Substitutions in a minibinder against peptide deformylase

The starting design is a 66-residue minibinder that lies against a set of strands on peptide deformylase from Lentisphaerota, reaching a helix and a loop as well. All structures and binding effects described here are computed, and none has been measured in a laboratory.

Target sequence: MNRKKQYLMEIKIYGDKELRKKAALISNITSDIKSLASEMTEMMHQKDGVGLAAPQVGISKKLIVIDYKPDAEKLSNPITFGESYLIPLMPVALINPEIISSSKETIVYEEGCLSMPQIYANVERPKKVIIKAKLLNDEEIYFECGGLLSIIIQHEIDHLDGILFIDRVKSKDLSKIQKKLDKLKNTKL

Starting binder: MRKRMVLGVIEFPDEDYHSENRLIDPDDEEAMEEFAEEVREYARENGLSDDNVLILPGPVVVEDDE

In silico complex, binder last:
């Protein structure tokens, strides 16, 4: 029986143990992996997100999806090849993504997460990274990425390691959102 | 024509990495080696060794035929 869009997939909310698991490598890009990427992309769109990692939907595998529509001021200057290559291909799935090198220069951006609704905080991250990843067509690539796209990718890779953006928030900024975090953790929505 | 974006990366101990990229025909072994040696030479000119250099295959892109 083919059950189109049955909403069996749900986004895990802060406090769920699935968000803290370290995801497993994907050895083969099977039809199930391609279907998972497609379902995650649709879930991400329904929730108006720009990125989603498989642990956020309860699947502990190294898969992220991104659909980023560029804002000119959010592109790096000069634009990195990762930006110029990936943006025309959006939405994209990255399999087994890994940061190979990071710039020492950092940038601060106010981040949010579908797993922590209505919670936002400033996070400091490397301004540029070099990433190794596999595409759904089985091509393994390296690319340098800056701009907001770099921040999105780094955020989603963290999920594969059980790291949430709040883990990277400085303590005085964390105190401003702690009550909201505690409420989410204790809510049974 | 199909070319590969090749990344040359030099890791500095106390500074940001240096990166260069070049579109190279993947079947042109001479161009690949020439690029790699250019990156290694730059590293050596900055007091680093070949061990600080990564030559990384990026994606394949299609250039317009000219």
């Amino acid at each position: 029986m083919n059950r189109k869009k049955q909403y069996l997939m749900e986004i895990k909310i802060y406090g769920d143990k699935e968000l803290r698991k370290k995801a497993a490598l994907i050895s083969n890009i099977t039809s199930d992996i391609k279907s998972l990427a497609s379902e995650m992309t649709e879930m991400m769109h329904q929730k108006d997100g720009v990125g989603l990692a498989a642990p956020q939907v309860g699947i502990s595998k190294k898969l992220i999806v991104i659909d980023y529509k560029p804002d000119a001021e959010k592109l790096s200057n000069p634009i990195t090849f990762g930006e110029s290559y990936l943006i025309p291909l959006m939405p994209v799935a990255l399999i087994n993504p890994e940061i190979i090198s990071s710039s020492k220069e950092t940038i601060v951006y106010e981040e949010g997460c579908l797993s922590m609704p209505q919670i936002y905080a400033n996070v400091e991250r490397p301004k540029k990274v070099i990433i190794k990843a596999k595409l759904l067509n089985d091509e393994e690539i390296y690319f340098e990425c800056g701009g907001l796209l770099s921040i999105i990718i780094q955020h989603e890779i963290d999920h594969l390691d059980g790291i949430l953006f709040i883990d990277r928030v400085k303590s005085k900024d964390l105190s401003k959102i702690q009550k909201k975090l505690d409420k989410l953790k204790n809510t049974k929505l | 024509m199909r070319k590969r974006m090749v990344l040359g990366v030099i890791e500095f101990p106390d500074e940001d990495y240096h990166s260069e990229n070049r579109l190279i025909d993947p079947d042109d072994e001479e161009a690949m080696e020439e690029f790699a040696e250019e990156v290694r030479e730059y590293a050596r000119e900055n007091g680093l060794s070949d061990d600080n250099v990564l030559i990384l295959p990026g994606p394949v892109v299609v250039e317009d035929d000219e």

The binder's third strand makes backbone hydrogen bonds from Pro57 to target Tyr142 and from Val60 to target Glu139, while its Leu56 rests on target Tyr142. Binder Met5, Pro59 and Val61 cover the helix patch formed by target Phe81 and Tyr85. In the binder's first strand, Leu7 meets target Phe143 and Val9 meets target Ile130. A binder loop carrying Glu11, Asp16 and Tyr17 lies along target Ser101 to Glu105, and binder Tyr17 and Ser19 both hydrogen-bond to target Glu144.

Step 1. What does R4K/E11S/P57V/P59Q do to the starting design?

Prediction: A large loss, so the start is kept. In the binder's third strand, Val57 loses the backbone bond to target Tyr142, and Gln59 gives up proline's packing against target Phe81, Tyr85 and Ile141. The bonds from binder positions 11 and 60 to target Ser101 and Glu139 also go, and Lys4 has no steady partner. Polar glutamine probably suits the hydrophobic patch poorly, though its effect is not isolated.

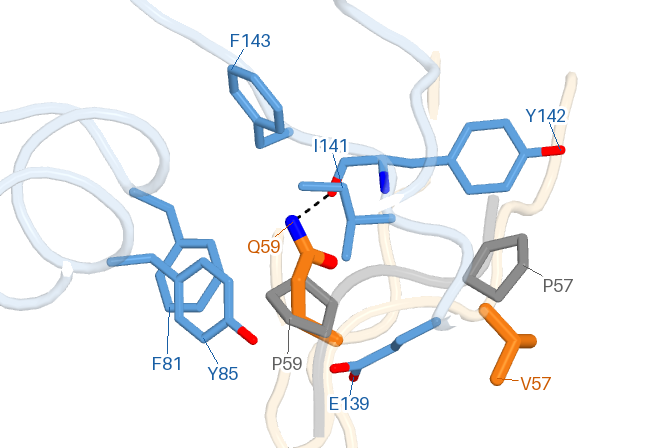
P59Q and P57V near target Phe81, Tyr85, Ile141 and Tyr142, with old side chains in gray, new ones in orange and target residues in blue. In every panel, a dashed line is a polar contact in that particular model; the description keeps to bonds found in a majority of the models.

Step 2. How does M5I/E11R/D16E/P59S fare?

Prediction: It is inferior by the score. Binder Ile5 still meets target Phe81, and Arg11 adds a bond to the backbone of target Ile100. The longer Glu16 keeps target Lys104 but loses Ser103 and Glu105. Binder Ser59 exchanges hydrophobic packing for bonds to the backbone of target Glu140, and the backbone bond to target Tyr142 disappears. The new bonds apparently do not repay these losses.

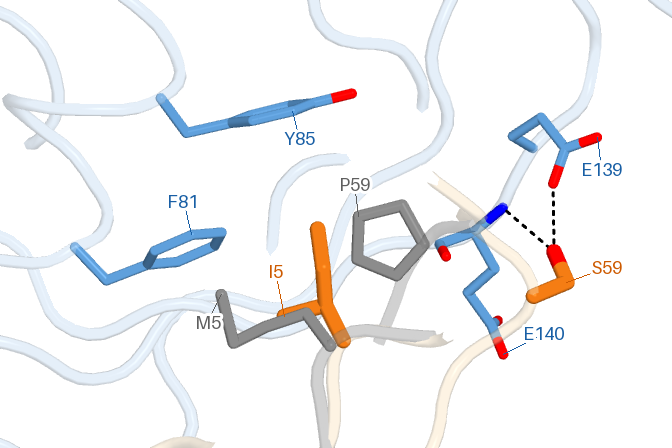
P59S and M5I near target Phe81, Tyr85 and Glu140, with the old binder laid onto the new pose.

Step 3. What follows from L7Y/N21V, in the binder's first and second strands?

Prediction: The calculation strongly disfavors it. Tyr7 touches target Phe143 as leucine does, and position 21 has no lasting contact before or after. Elsewhere, the binder loses its Ser19 bond to target Glu144, its backbone bond to target Tyr142 and its Pro59 packing against target Ile141. The bulkier tyrosine may shift the binder, although N21V could contribute.

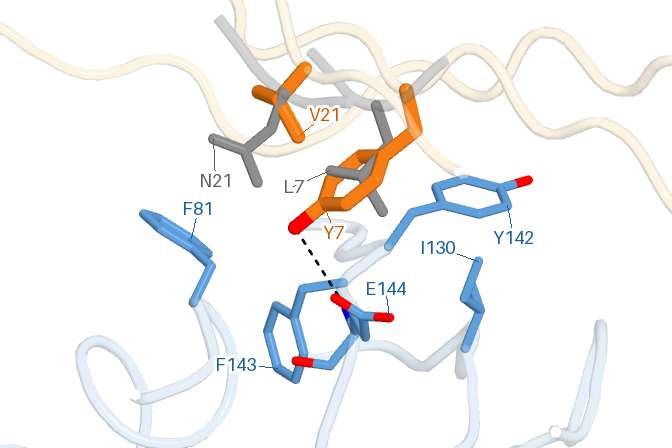
L7Y and N21V with target Phe81, Ile130, Tyr142, Phe143 and Glu144.

Step 4. What is the effect of M5H/S19T/L54R/P57D?

Prediction: It is predicted to strengthen binding and becomes the best design so far. Where binder Leu54 only grazes target Ile100, the long, polar Arg54 hydrogen-bonds to that residue's backbone and to target Ser101. Thr19, with its extra methyl group, keeps the bond to target Glu144 and adds packing. His5 stays on target Phe81, and Asp57 preserves the backbone bond to target Tyr142. Binder Leu7 gains target Ile130 and binder Asp14 forms a salt bridge with target Lys104, while Asp16 lets go of target Glu105. No single substitution can take the credit.

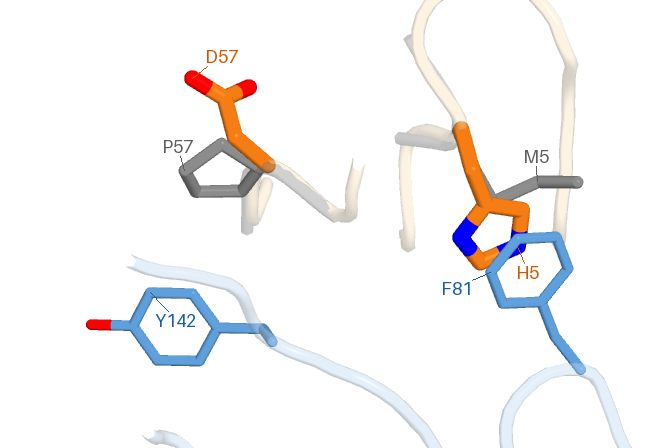
P57D and M5H beside target Phe81 and Tyr142.

Step 5. What happens when E11D/V62E is added?

Prediction: The pair is superior by the score and is carried forward. The shorter Asp11 in the binder's loop loses its bond to target Ser101, and position 62 in the third strand has no steady contact either way. Binder Asp16 regains the backbone of target Glu105, close to that residue's like charge, while the Asp14 salt bridge goes. These contacts do not explain the gain.

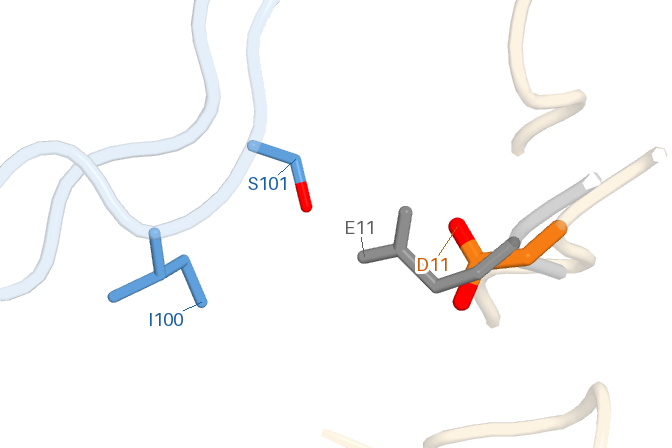
E11D beside target Ile100 and Ser101.

Step 6. How does E15W/Y17A/D57I/V61E compare with the best design so far?

Prediction: It is far inferior by the score, and the binder cannot be placed reliably. Alanine removes the Tyr17 ring that spans target Ser101 to Ser103, Ile130 and Glu144, while Glu61 puts a charge where valine meets target Tyr85. Either could be costly, as could the changes beside target Lys104 and Tyr142.

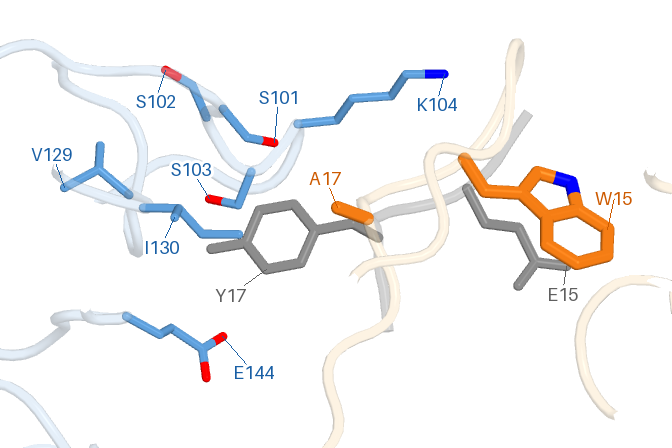
Y17A and E15W near target Ser101 to Lys104, Ile130 and Glu144.

Step 7. What comes of H5F/E15R/Y17L/D57L?

Prediction: It is expected to weaken binding. Binder Phe5 keeps target Phe81, Leu57 keeps the backbone bond to target Tyr142, and position 15 still only brushes target Lys104. Leu17 retains some packing but loses target Ser102 and Glu144, having no hydroxyl to offer the carboxylate. That loss plausibly outweighs a new backbone bond from binder Phe12 to target Lys104 and added packing by binder Thr19.

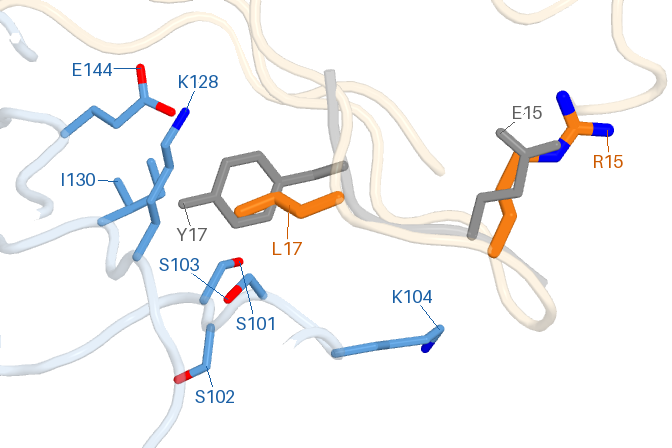
Y17L and E15R with target Ser101 to Lys104, Ile130 and Glu144.

Step 8. What does Y17H/V61L bring?

Prediction: A large predicted loss. Binder His17 hydrogen-bonds to target Ser101 and Glu144 but no longer packs against Ser102, Ser103 or Glu144, and binder Arg54 loses its bond to target Ser101. Leu61 touches target Phe81 and Tyr85, where valine now reaches only Tyr85. Hydrogen bonding alone seems unable to replace tyrosine's broad coverage, though Leu61 may share the blame.

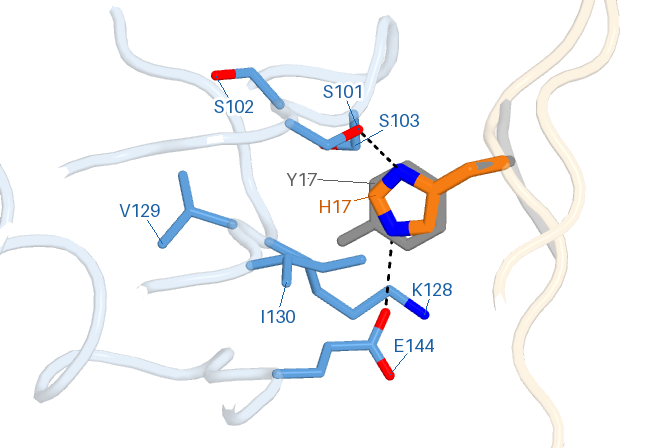
Y17H among target Ser101 to Ser103, Ile130 and Glu144.

Step 9. How does the design respond to H18Q/D51S?

Prediction: It is about level by the score, and the pair is not kept. Neither binder position 18, in the second strand, nor 51, in a loop, holds a steady target contact before or after, which fits the neutral result.

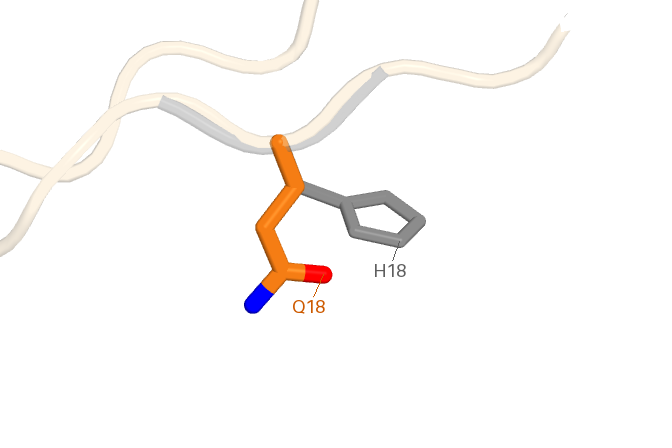
H18Q, with no target residue near enough to be drawn.

Step 10. What results from R4M/D14N/D16E/L56F?

Prediction: Binding is predicted to weaken greatly. Binder Glu16 still touches target Lys104 but loses aspartate's backbone bonds to Lys104 and Glu105, suggesting, as in step 2, that it is too long. Phe56 adds target Ile100, yet binder Leu7 moves from target Ile130 to Tyr142, Asp57 loses its backbone bond, and Pro59 leaves target Phe81. The larger ring may disturb the strand pairing. Binder positions 4 and 14 remain peripheral.

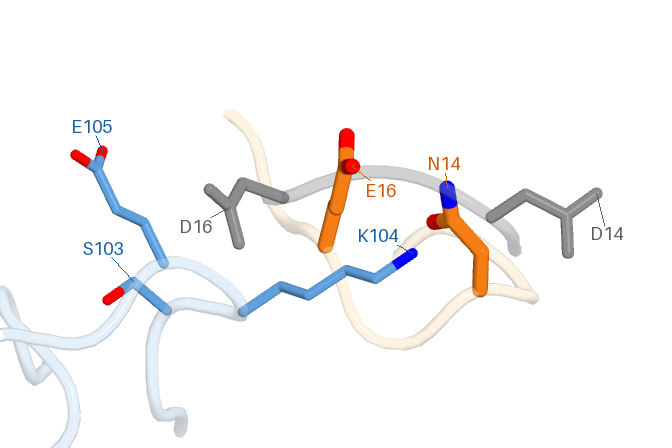
D16E and D14N beside target Ser103, Lys104 and Glu105.

Step 11. Where does H5L/L7F/D16N/P59Y lead?

Prediction: It is heavily disfavored by the calculation, with no dependable bound arrangement. The replaced residues meet target Phe81, Ile130, the Lys104 loop and Tyr85. Aromatic rings at binder positions 7 and 59 may crowd the interface, but there are no trustworthy new contacts to confirm this.

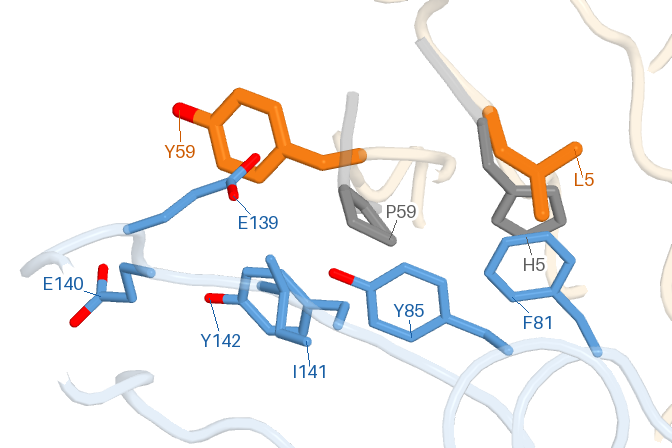
P59Y and H5L laid onto the earlier design's pose, near target Phe81, Tyr85 and Ile141.

Step 12. What does E15D/V60W change?

Prediction: It is inferior by the score. Binder Trp60 packs against target Glu139 and hydrogen-bonds to it, replacing the bond from valine's backbone. Asp15 skims target Ser102 instead of Lys104. The binder's Asp14 salt bridge to target Lys104 returns as its Asp16 bond to target Glu105 goes. These exchanges offer no clear cause for the loss.

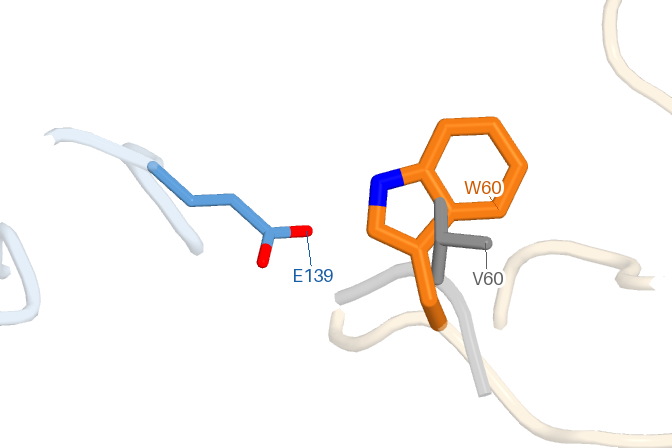
V60W beside target Glu139.

Step 13. How does E15D/D16H/T19W/L56T turn out?

Prediction: A large predicted loss, with the binder's position left uncertain. His16 and Trp19 put rings where small polar side chains bond to the target's Lys104 loop and Glu144, and Thr56 offers target Tyr142 less hydrophobic surface than leucine. Any of these could be responsible.

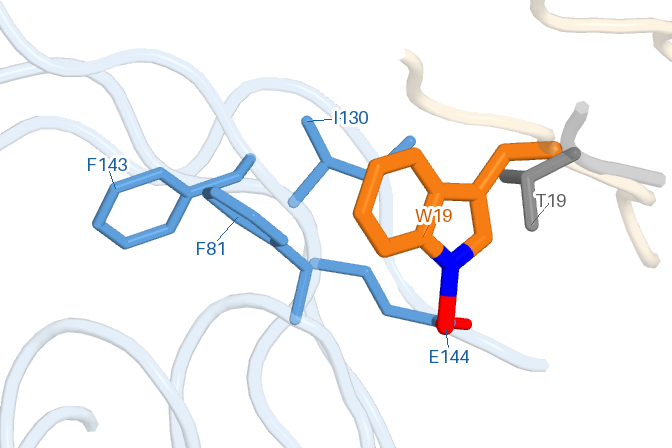
T19W near target Phe81, Ile130, Phe143 and Glu144.

Step 14. What is the outcome of L7F/F12I/Y17R/P59E?

Prediction: The calculation strongly disfavors it and settles on no credible placement. Binder Phe12 has no steady target contact to lose, but Leu7 and Tyr17 both cover target Ile130, and Pro59 sits on target Phe81, Tyr85 and Ile141. Charged side chains at 17 and 59 are probably costly to bury there.

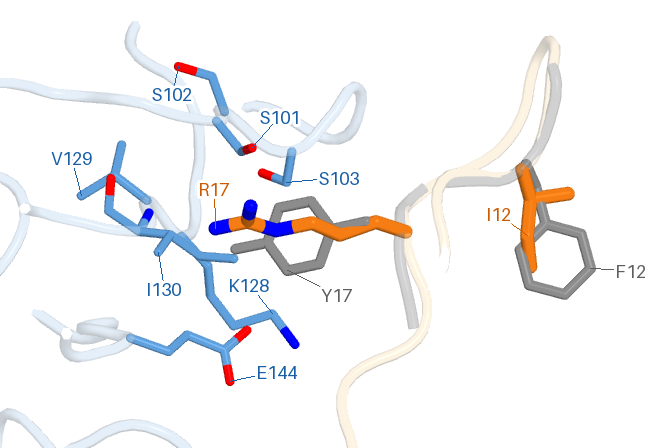
Y17R and F12I laid onto the earlier design's pose, near target Ser101 to Ser103, Ile130 and Glu144.

Step 15. What happens with D16Q/T19G/D57T/G58V?

Prediction: It is far inferior by the score, and its docking is unresolved. Binder Gln16 is longer than the aspartate that fits the target's Lys104 loop, and Gly19 lacks a hydroxyl for target Glu144. Val58 adds bulk where glycine passes close to target Glu139, Ile141 and Tyr142. Each is a possible cause.

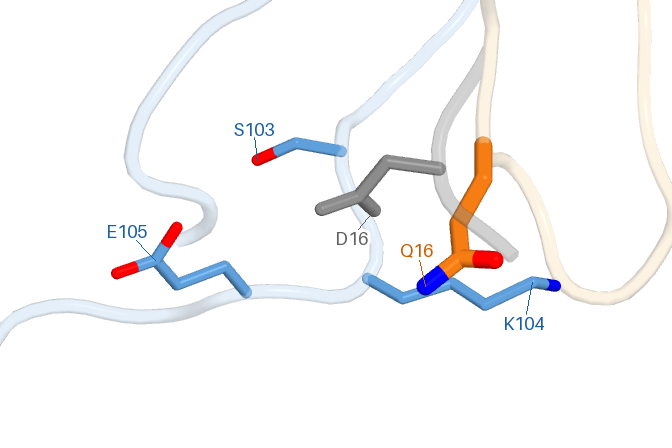
D16Q laid onto the earlier design's pose, beside target Ser103, Lys104 and Glu105.

Step 16. How does F12L/Y17K/T19H/D57L fare?

Prediction: Binding is predicted to weaken sharply, and no convincing complex emerges. Both binder side chains that hydrogen-bond to target Glu144, Tyr17 and Thr19, are replaced. They are the likeliest cause, since binder Phe12 has no steady contact and Leu57 retains its backbone bond in step 7.

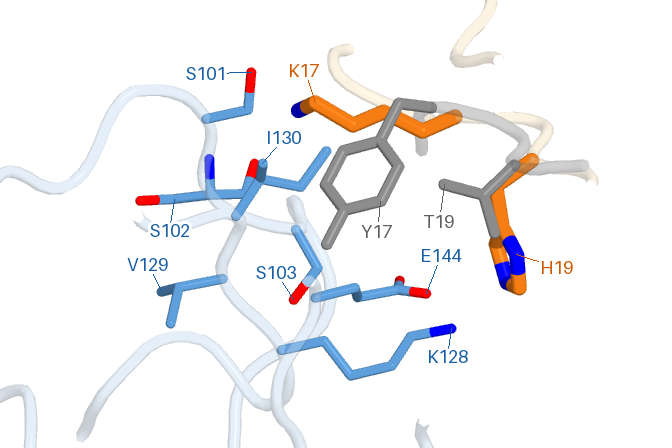
Y17K and T19H laid onto the earlier design's pose, near target Ser101 to Ser103, Ile130 and Glu144.

The best design overall comes from step 5 and carries M5H/E11D/S19T/L54R/P57D/V62E. It is far superior to the start by the score, and its interface is predicted with confidence.

Final binder: MRKRHVLGVIDFPDEDYHTENRLIDPDDEEAMEEFAEEVREYARENGLSDDNVRILDGPVVEEDDE

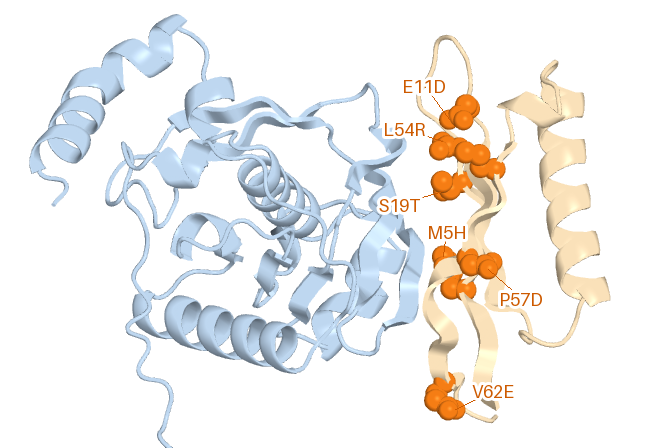
The whole final complex, with the target in pale blue, the binder in pale orange and side chains that differ from the start as orange spheres.

The predictions favor a binder strand whose backbone bonds to target Tyr142 and Glu139 from positions 57 and 60. Around it they favor compact hydrophobic side chains: Leu7 and Val9 on target Ile130, Leu56 on target Tyr142, Pro59 on target Phe81, Tyr85 and Ile141, and Val61 on target Tyr85. Binder His5 also covers target Phe81. On the polar side, they favor the short Asp16 against the backbone of target Lys104 and Glu105, and Tyr17 for both broad packing and a bond to target Glu144. A small hydroxyl side chain at binder position 19 shares that glutamate, and Arg54 reaches target Ser101.

The calculation disfavors every variant that replaces binder Asp16, Tyr17 or Pro59, puts an aromatic ring at position 7, or loses the backbone bond to target Tyr142. These changes always come in combination, so their individual costs are inferred, but they are the first ones to avoid.